# A nanobody on the helical face of a DUF2513 protein

The surface covered by this nanobody was a stretch of helices and adjoining loops on a DUF2513 domain-containing protein from Bacilli, where acidic side chains lay among aliphatic and aromatic ones. All structures and outcomes here were computed rather than measured, with each effect judged by comparing the scores of predicted interfaces.

Target sequence: MITIGESFELFLETLKHSNPNVLTLSDELIEYYLLEGFAIEAPAYLSKFTLDRLSNEGIIDKEILGESKRLQSVYFLIDQMKVWDSPSIKKSSEWKEVFSLSDKICELVHKKWTDEEIEYLKTL

Starting nanobody: QVQLQESGGGLVQPGGSLRLSCAASGSISSIYTTGWYRQPPGKQREWVATISRKGKIAYADSVKGRFAISRDNAKNTVYLQMNDLKPEDTAVYYCNALGRRGKSWGQGTQVTVSS

Co-folded model of the target and the binder:
Amino acid sequence: MITIGESFELFLETLKHSNPNVLTLSDELIEYYLLEGFAIEAPAYLSKFTLDRLSNEGIIDKEILGESKRLQSVYFLIDQMKVWDSPSIKKSSEWKEVFSLSDKICELVHKKWTDEEIEYLKTL
Amino acid sequence: QVQLQESGGGLVQPGGSLRLSCAASGSISSIYTTGWYRQPPGKQREWVATISRKGKIAYADSVKGRFAISRDNAKNTVYLQMNDLKPEDTAVYYCNALGRRGKSWGQGTQVTVSS
């Protein structure tokens, strides 16, 4: 079982790979971050188990928890759709919601924790 | 298109092992990740494990330490080694392959863990 700090780190990495800044990259890197990153990470590191664990330890609050649950729900919707090519990733409303939620969750995390506190939490 | 064929399911006693195979054919160069999902009786399909073509691996918490996903590129086959099987692992196991055109799914293979 990974540590609580490792869970938090992997949670943050999932958000990094679904950040709207990913859309500024080449099509190859967009596909790498989403099809090889986010697609693997979202079911693992936004799972009910992970989110409940982070919430129970006070690392994420109710707002972060709620937005993260919504992000996972949108992932599973996309998981069943034919929107995994670069043009679809750039245009679909579902992907726009993923990027918006990821950006919002990151904002909320940094509102709750300083960068130094985040690095400390990853060590737990 | 990518076609997937699962095999290796069966009936096994608790504590036993099975190895599932997911053989890919067709447009295999288009595959970015291969995953295993399972559907327990009367429940929704749930994610089990995923491997990327560059070797990134992730597991569901319920199977970590007991299941191992691996790939043989020469055979275009992804394996799920399932050890220390429990009755709650009883499910139809599906593999899928994710590419730019979305996911392709196999037909499923039944795993039953019962004494």
């Amino acid at each position: 079982m990974i540590t609580i700090g490792e869970s938090f780190e992997l949670f943050l990495e999932t958000l990094k790979h679904s950040n709207p800044n990913v859309l500024t990259l080449s099509d190859e890197l967009i596909e790498y971050y989403l099809l090889e990153g986010f697609a693997i990470e979202a079911p693992a590191y936004l799972s009910k188990f992970t989110l409940d664990r982070l919430s129970n330890e006070g690392i994420i609050d109710k707002e972060i928890l709620g937005e993260s649950k919504r992000l996972q729900s949108v992932y599973f919707l996309i998981d069943q759709m034919k929107v995994w090519d670069s043009p679809s990733i750039k245009k679909s409303s579902e992907w726009k919601e993923v990027f918006s939620l990821s950006d919002k969750i990151c904002e909320l995390v940094h509102k709750k924790w300083t960068d130094e506190e985040i690095e400390y939490l990853k060590t737990l | 298109q990518v076609q997937l064929q699962e095999s290796g399911g069966g009936l096994v006693q608790p504590g036993g092992s099975l190895r599932l195979s997911c053989a890919a054919s067709g447009s295999i160069s288009s595959i970015y990740t291969t995953g295993w999902y399972r559907q327990p009786p009367g429940k929704q399909r749930e994610w089990v494990a995923t491997i990327s073509r560059k070797g990134k691996i992730a597991y569901a918490d319920s199977v970590k330490g007991r299941f191992a996903i691996s790939r043989d590129n020469a055979k275009n086959t992804v394996y799920l080694q399932m050890n220390d099987l429990k009755p709650e692992d009883t499910a139809v196991y599906y593999c899928n392959a994710l590419g730019r055109r979305g996911k392709s799914w196999g037909q499923g293979t039944q795993v039953t863990v019962s004494s």

Residues are numbered sequentially along each chain, not by an antibody scheme. In the starting model, the binder's CDR1 and CDR2 loops covered the target from E31 to E41, while CDR3 reached target E31, L35, D79, W84 and D85. The framework touched target P43, A44, F49 and D79. Each variant was made from the best design so far and compared with it.

## The CDR loops around target E36 and D79

The first variant combined R to E at position 101 with G to I at position 102, and was far inferior to the starting design by the score. Binder R101 had only grazed target K82, as G102 had target M81 and W84. The variant could not be placed reliably, so its contacts were unknown. Either reversing a charge near an acidic surface or replacing a flexible glycine could have been responsible.

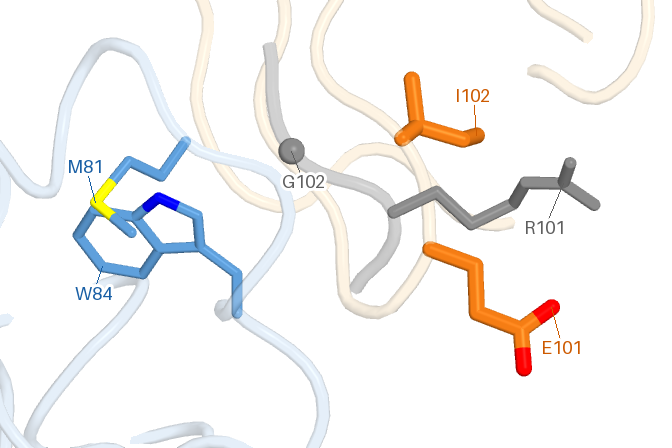
R to E at position 101 and G to I at position 102 are overlaid on the earlier pose, with old side chains gray, new ones orange, and target M81 and W84 blue. These views use one predicted model apiece and draw its polar contacts as dashes; some don't hold up in repeat predictions, and the text doesn't count them.

Changing K to S at position 54, in CDR2, gave a design that was superior by the score. The lysine had rested against target Y32, whereas the serine formed hydrogen bonds with target E36, including through the backbone. A small polar residue may have fitted this spot better than a long, positively charged one. The substitution was carried forward.

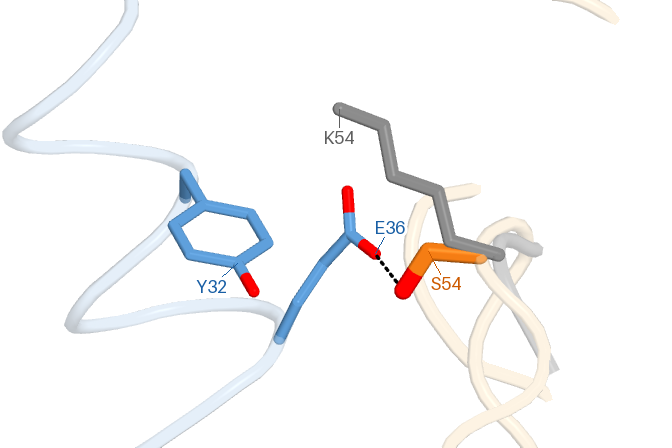
K to S at position 54 is shown with target Y32 and E36.

Pairing R to K at position 53 with K to D at position 103 proved far inferior. Binder R53 had formed a salt bridge with target E36, and K103 with target D79, but the variant had no dependable predicted pose. Aspartate facing aspartate was the likelier problem, since position 53 kept its charge, although the effects were not separated.

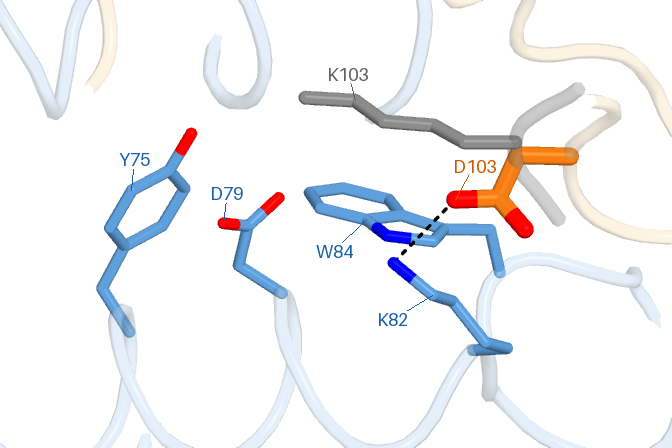
K to D at position 103 is shown with target Y75, D79, K82 and W84.

The variant with Y to R at position 32 and K to R at position 103 was superior by the score and became the best design so far. In CDR1, binder Y32 had hydrogen-bonded to target E31. R32 kept the packing against target E31, L35 and E36 and formed salt bridges with E28, E31 and E36. In CDR3, R103 retained the bridge to target D79 and added a hydrogen bond to target Y75. Binder T33 also came against target E36, while R53 lost its bridge there. Arginine's broad guanidinium group can engage several partners at once, which may have helped at either site.

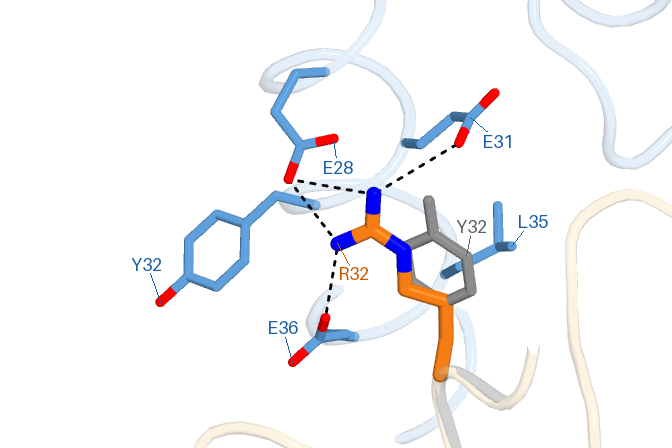
Y to R at position 32 is shown among target E28, E31, Y32, L35 and E36.

Reverting R to Y at position 32 and S to K at position 54 gave an inferior design. The salt bridges of binder R32 gave way to a hydrogen bond with target E31, and residue 54 left target E36 to lie against target Y32 again. Binder T33 also lost touch with E36. R53 regained its bridge to that glutamate, apparently too little to compensate.

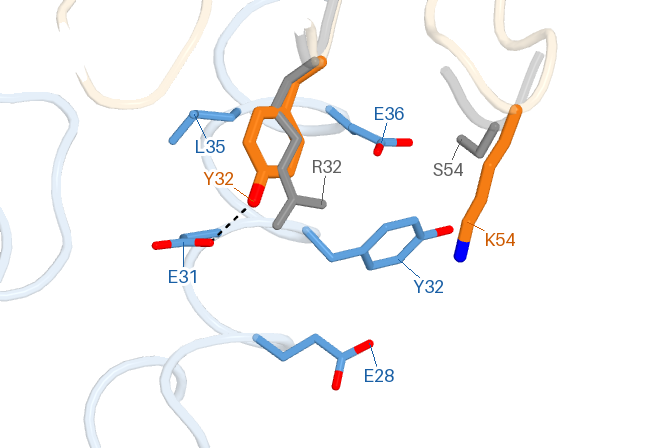
R to Y at position 32 and S to K at position 54 are shown with target E28, E31, Y32, L35 and E36.

With S to E at position 54, the score was essentially unchanged, and serine stayed. The glutamate gave up the hydrogen bonds to target E36 but leaned on target Y32 and hydrogen-bonded to it. The bonds to E36 therefore seemed replaceable. Serine's earlier advantage may have come from making a hydrogen bond at all, or simply from removing the lysine.

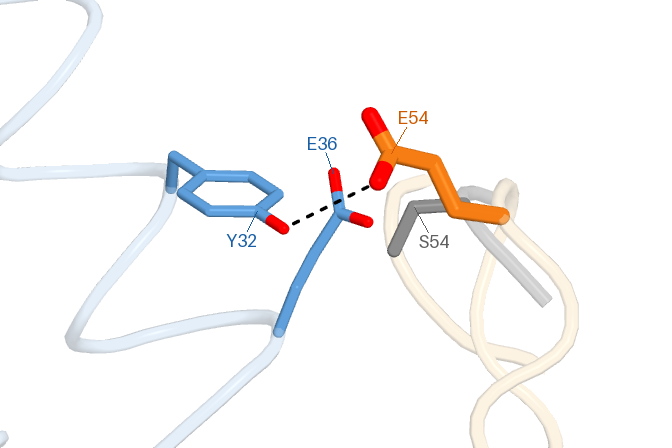
S to E at position 54 is shown beside target Y32 and E36.

## Target E31, L35 and the neighboring loop

Substituting R to M at position 100 was inferior by the score. Methionine preserved the packing against target E31 and D85 and the main-chain hydrogen bond with D85, and it also reached target S86. It could not, however, make arginine's salt bridge to E31. Because this substitution came alone, it offered fairly direct evidence that the charge mattered beyond the side chain's length.

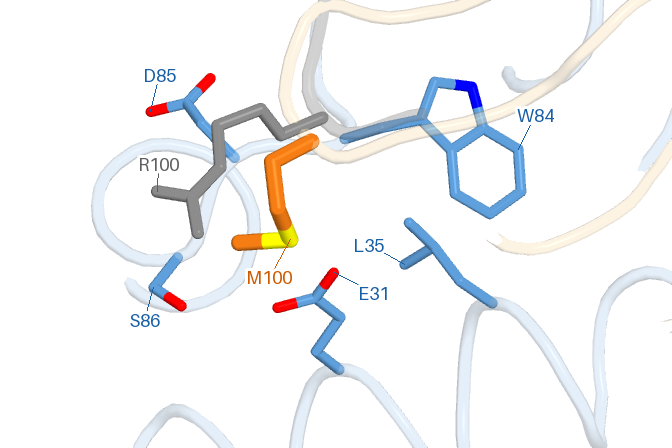
R to M at position 100 is shown with target E31, L35, W84, D85 and S86.

A variant carrying R to Y at position 53 and R to E at position 101 was also inferior. Before and after, residue 53 only brushed target E36 and residue 101 only brushed target K82, so the contacts did not explain the result. Weaker long-range attraction to the acidic surface was one possibility.

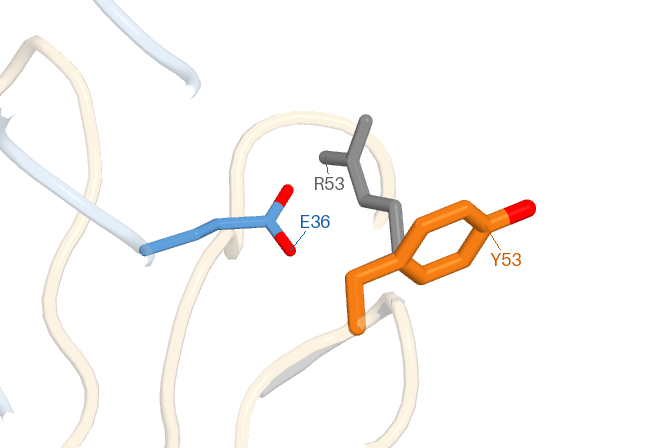
R to Y at position 53 is shown near target E36.

Combining R to Y at position 32 with R to Y at position 101 was far inferior by the score. Residue 32 again traded its salt bridges for a hydrogen bond to target E31. Binder T33 lost contact with target E36, while S52 gained a hydrogen bond to it. The drop exceeded that of the earlier variant restoring binder Y32, hinting that R101 contributed something, although both it and Y101 made only marginal contact with target K82.

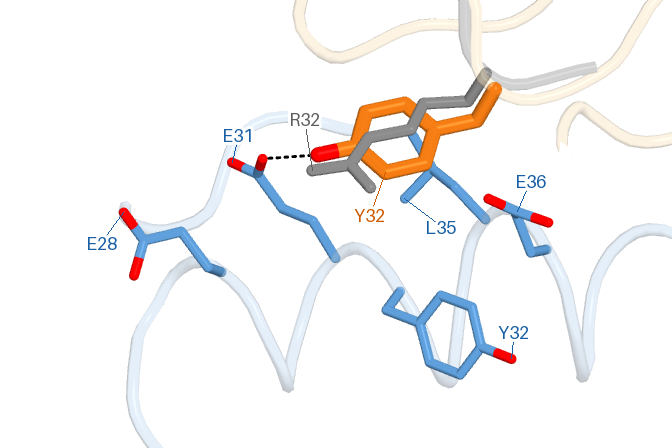
R to Y at position 32 is shown with target E28, E31, Y32, L35 and E36.

Together, T to N at position 33 and G to T at position 99 were superior by the score, and both were kept. Binder T33 had lain against target E36 and I40. N33 stayed against I40 and hydrogen-bonded to the backbone of target L35, and binder R53 recovered its salt bridge with E36. Residue 99 scarcely met target L35 and W84 in either form. The asparagine amide offered the visible explanation, but threonine might also have stiffened CDR3, and neither was tested alone.

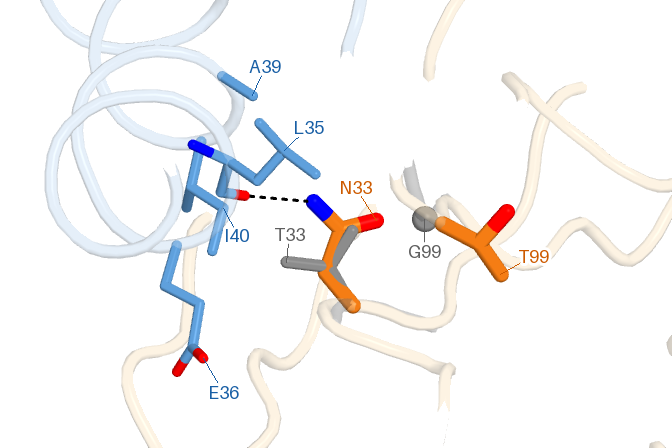
T to N at position 33 and G to T at position 99 are shown with target L35, E36, A39 and I40.

## CDR3 across target Y75, D79 and W84

The score placed R to Q at position 100 with R to S at position 103 as far inferior. Q100 kept the packing and the main-chain bond to target D85 but lost the salt bridge to target E31. The short S103 hardly reached target D79 and made no bond to Y75. Framework Y37 also lost its hydrogen bond to D79, while binder K56 gained packing against target E41. Neutralizing both arginines probably loosened CDR3's hold on separate acidic sites.

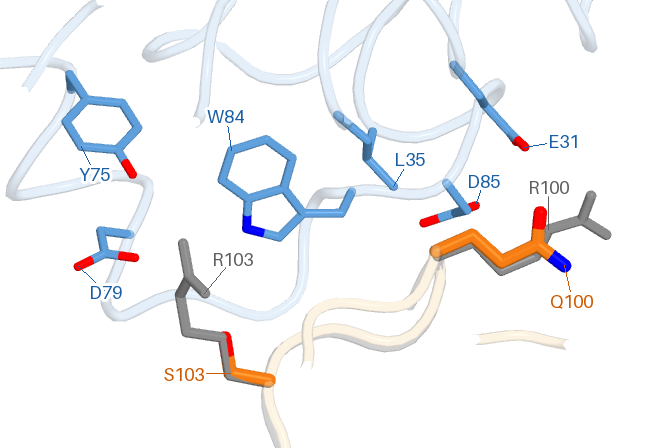
R to Q at position 100 and R to S at position 103 are shown with target E31, L35, Y75, D79, W84 and D85.

Introducing L to W at position 98 and R to Q at position 103 likewise produced a far inferior design. Binder L98 had nestled against target L35 and W84, and R103 had held target Y75 and D79. No trustworthy arrangement emerged for the variant. Tryptophan may have been too bulky for the hydrophobic patch, and glutamine lacked the charge for a salt bridge.

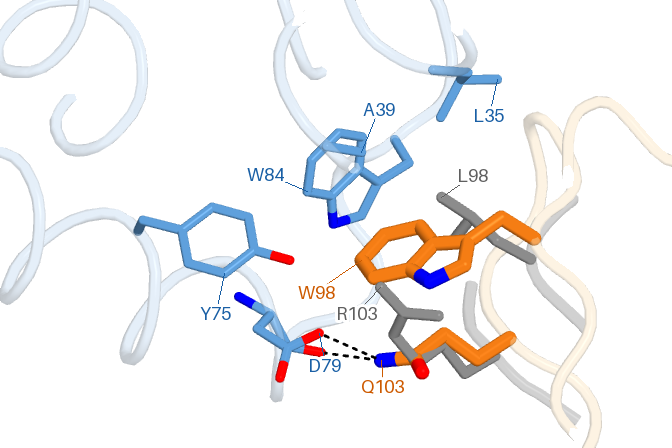
L to W at position 98 and R to Q at position 103 are shown with target L35, A39, Y75, D79 and W84.

## The glutamate cluster and the CDR2 edge

On its own, R to N at position 53 was about level by the score and was not adopted. The salt bridge to target E36 dwindled to a glancing contact. That bridge had come and gone in earlier variants and seemed to add little, perhaps because binder R32 already paired with the same glutamate.

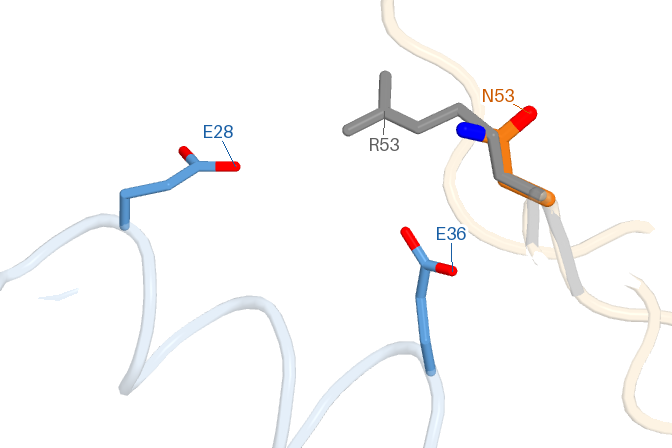
R to N at position 53 is shown with target E28 and E36.

The pairing of R to L at position 32 and R to K at position 100 was far inferior. L32 touched only target L35, abandoning the bridges to E28, E31 and E36. K100 still bridged to target E31 but lost the main-chain bond with D85, and binder R53 lost its bridge to E36. Placing a hydrocarbon beside clustered carboxylates was plausibly the larger cost, though the lysine may have shared the blame.

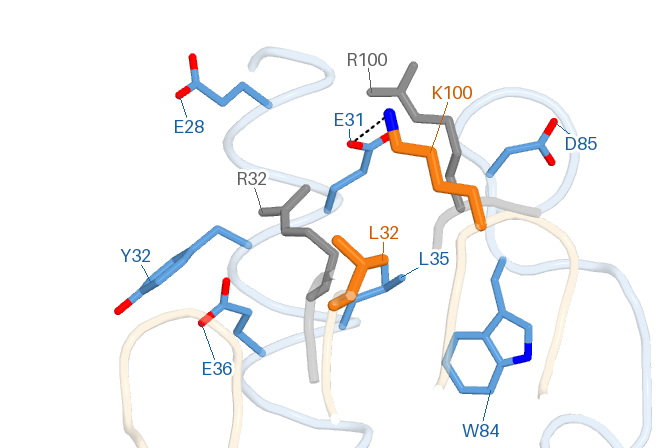
R to L at position 32 and R to K at position 100 are shown with target E28, E31, L35, E36 and D85, among others.

Changing Y to H at position 59 left the score about where it was, so tyrosine remained. It had only skimmed target A44, and histidine made no persistent contact, as might be expected at the rim of an interface.

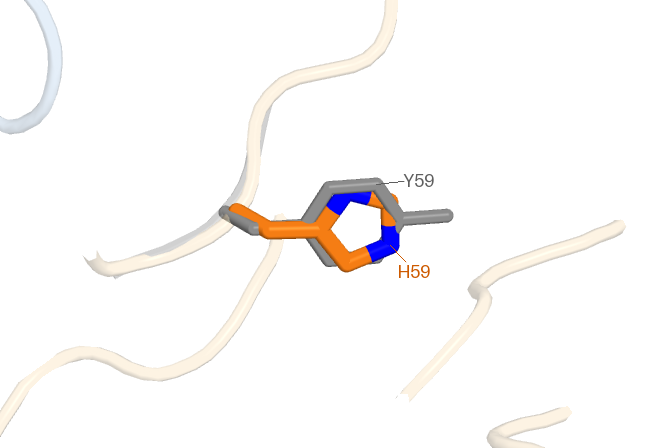
Y to H at position 59 is shown with no target residue near enough to draw.

A variant with S to H at position 52 and R to K at position 101 was far inferior by the score. H52 stayed against target E36 and added a hydrogen bond to its backbone, but binder S54 lost its hydrogen bonds to E36 and R32 lost its bridge to target E28. Residue 101 remained at the fringe of target K82. The larger ring may have gained its bond by displacing its neighbors, although an effect of the lysine could not be excluded.

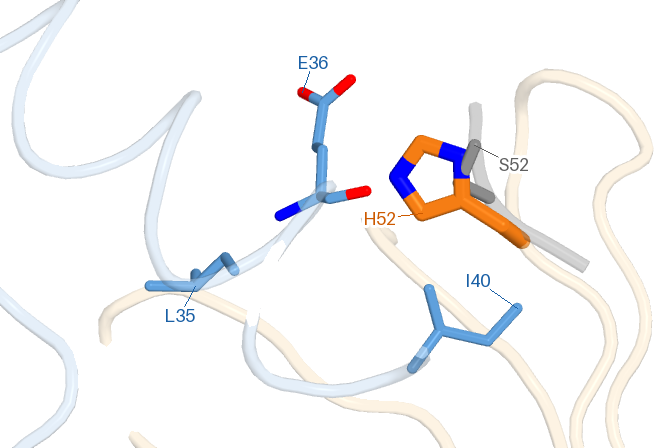
S to H at position 52 is shown with target L35, E36 and I40.

With S to R at position 54 and R to K at position 103, the design was inferior. R54 exchanged the bonds to target E36 for packing and a hydrogen bond with target Y32. K103 kept the bridge to target D79 but lost Y75, and binder K56 shifted its packing from target I40 to E41. Glutamate at position 54 had made similar contacts without penalty, which pointed to the positive charge there, the lysine at 103, or both.

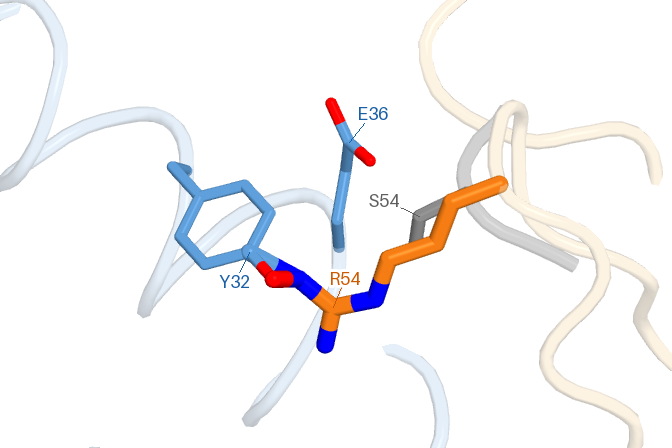
S to R at position 54 is shown beside target Y32 and E36.

## The hydrophobic patch at target L35 and W84

Joining L to I at position 98 with G to D at position 102 was far inferior by the score. I98 kept contact with target W84 but lost L35. D102 brushed target K82, where glycine had brushed M81 and W84. Elsewhere, binder R53 lost its bridge to target E36, R103 lost its bond to target Y75, and K56 again moved its packing from target I40 to E41. Such scattered changes suggested a shifted fit, caused by isoleucine's different branching, the loss of glycine or the added negative charge.

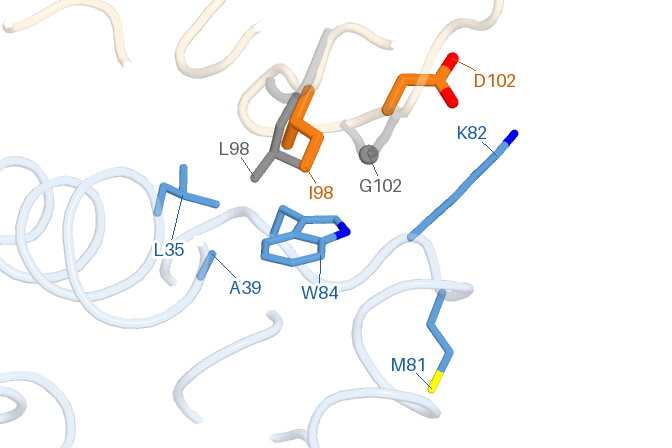
L to I at position 98 and G to D at position 102 are shown with target L35, A39, M81, K82 and W84.

## The whole interface

The best design overall carried Y to R at position 32, T to N at position 33, K to S at position 54, G to T at position 99 and K to R at position 103. It was far superior to the starting nanobody by the score, and its interface was predicted with confidence.

Final nanobody: QVQLQESGGGLVQPGGSLRLSCAASGSISSIRNTGWYRQPPGKQREWVATISRSGKIAYADSVKGRFAISRDNAKNTVYLQMNDLKPEDTAVYYCNALTRRGRSWGQGTQVTVSS

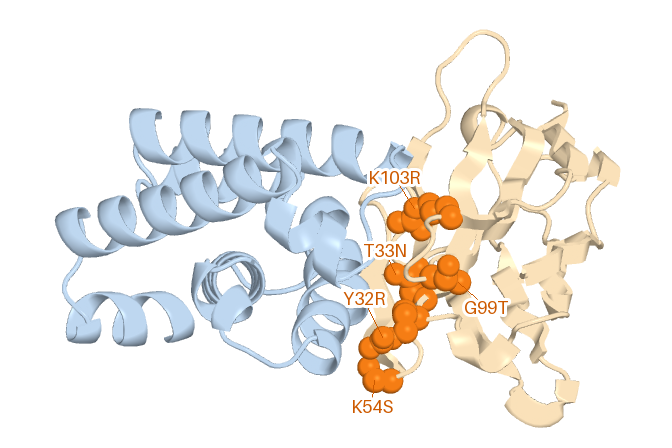
The final complex is shown with the target pale blue, the binder pale orange and the side chains that differ from the start as orange spheres.

The predictions favored a binder that met this target's carboxylates with well-placed arginines: R32 against target E28, E31 and E36, R100 against E31 with a main-chain bond to D85, and R103 against D79 and Y75. Among these, the best design kept a leucine at 98 on target L35 and W84, and an asparagine at 33, introduced with T99, on the backbone of L35. Binder Y37, W47, T50, K56 and D61 completed the interface but were never varied.

In CDR2, the predictions favored small polar residues at 52 and 54, while tolerating glutamate at 54, asparagine at 53 and histidine at 59. They disfavored a long basic side chain at 54 and variants that removed the charge at 32, 100 or 103. Added bulk at 52, acidic residues in CDR3 and replacements of L98, R101 or G102 also fared poorly, although that evidence came entirely from paired substitutions.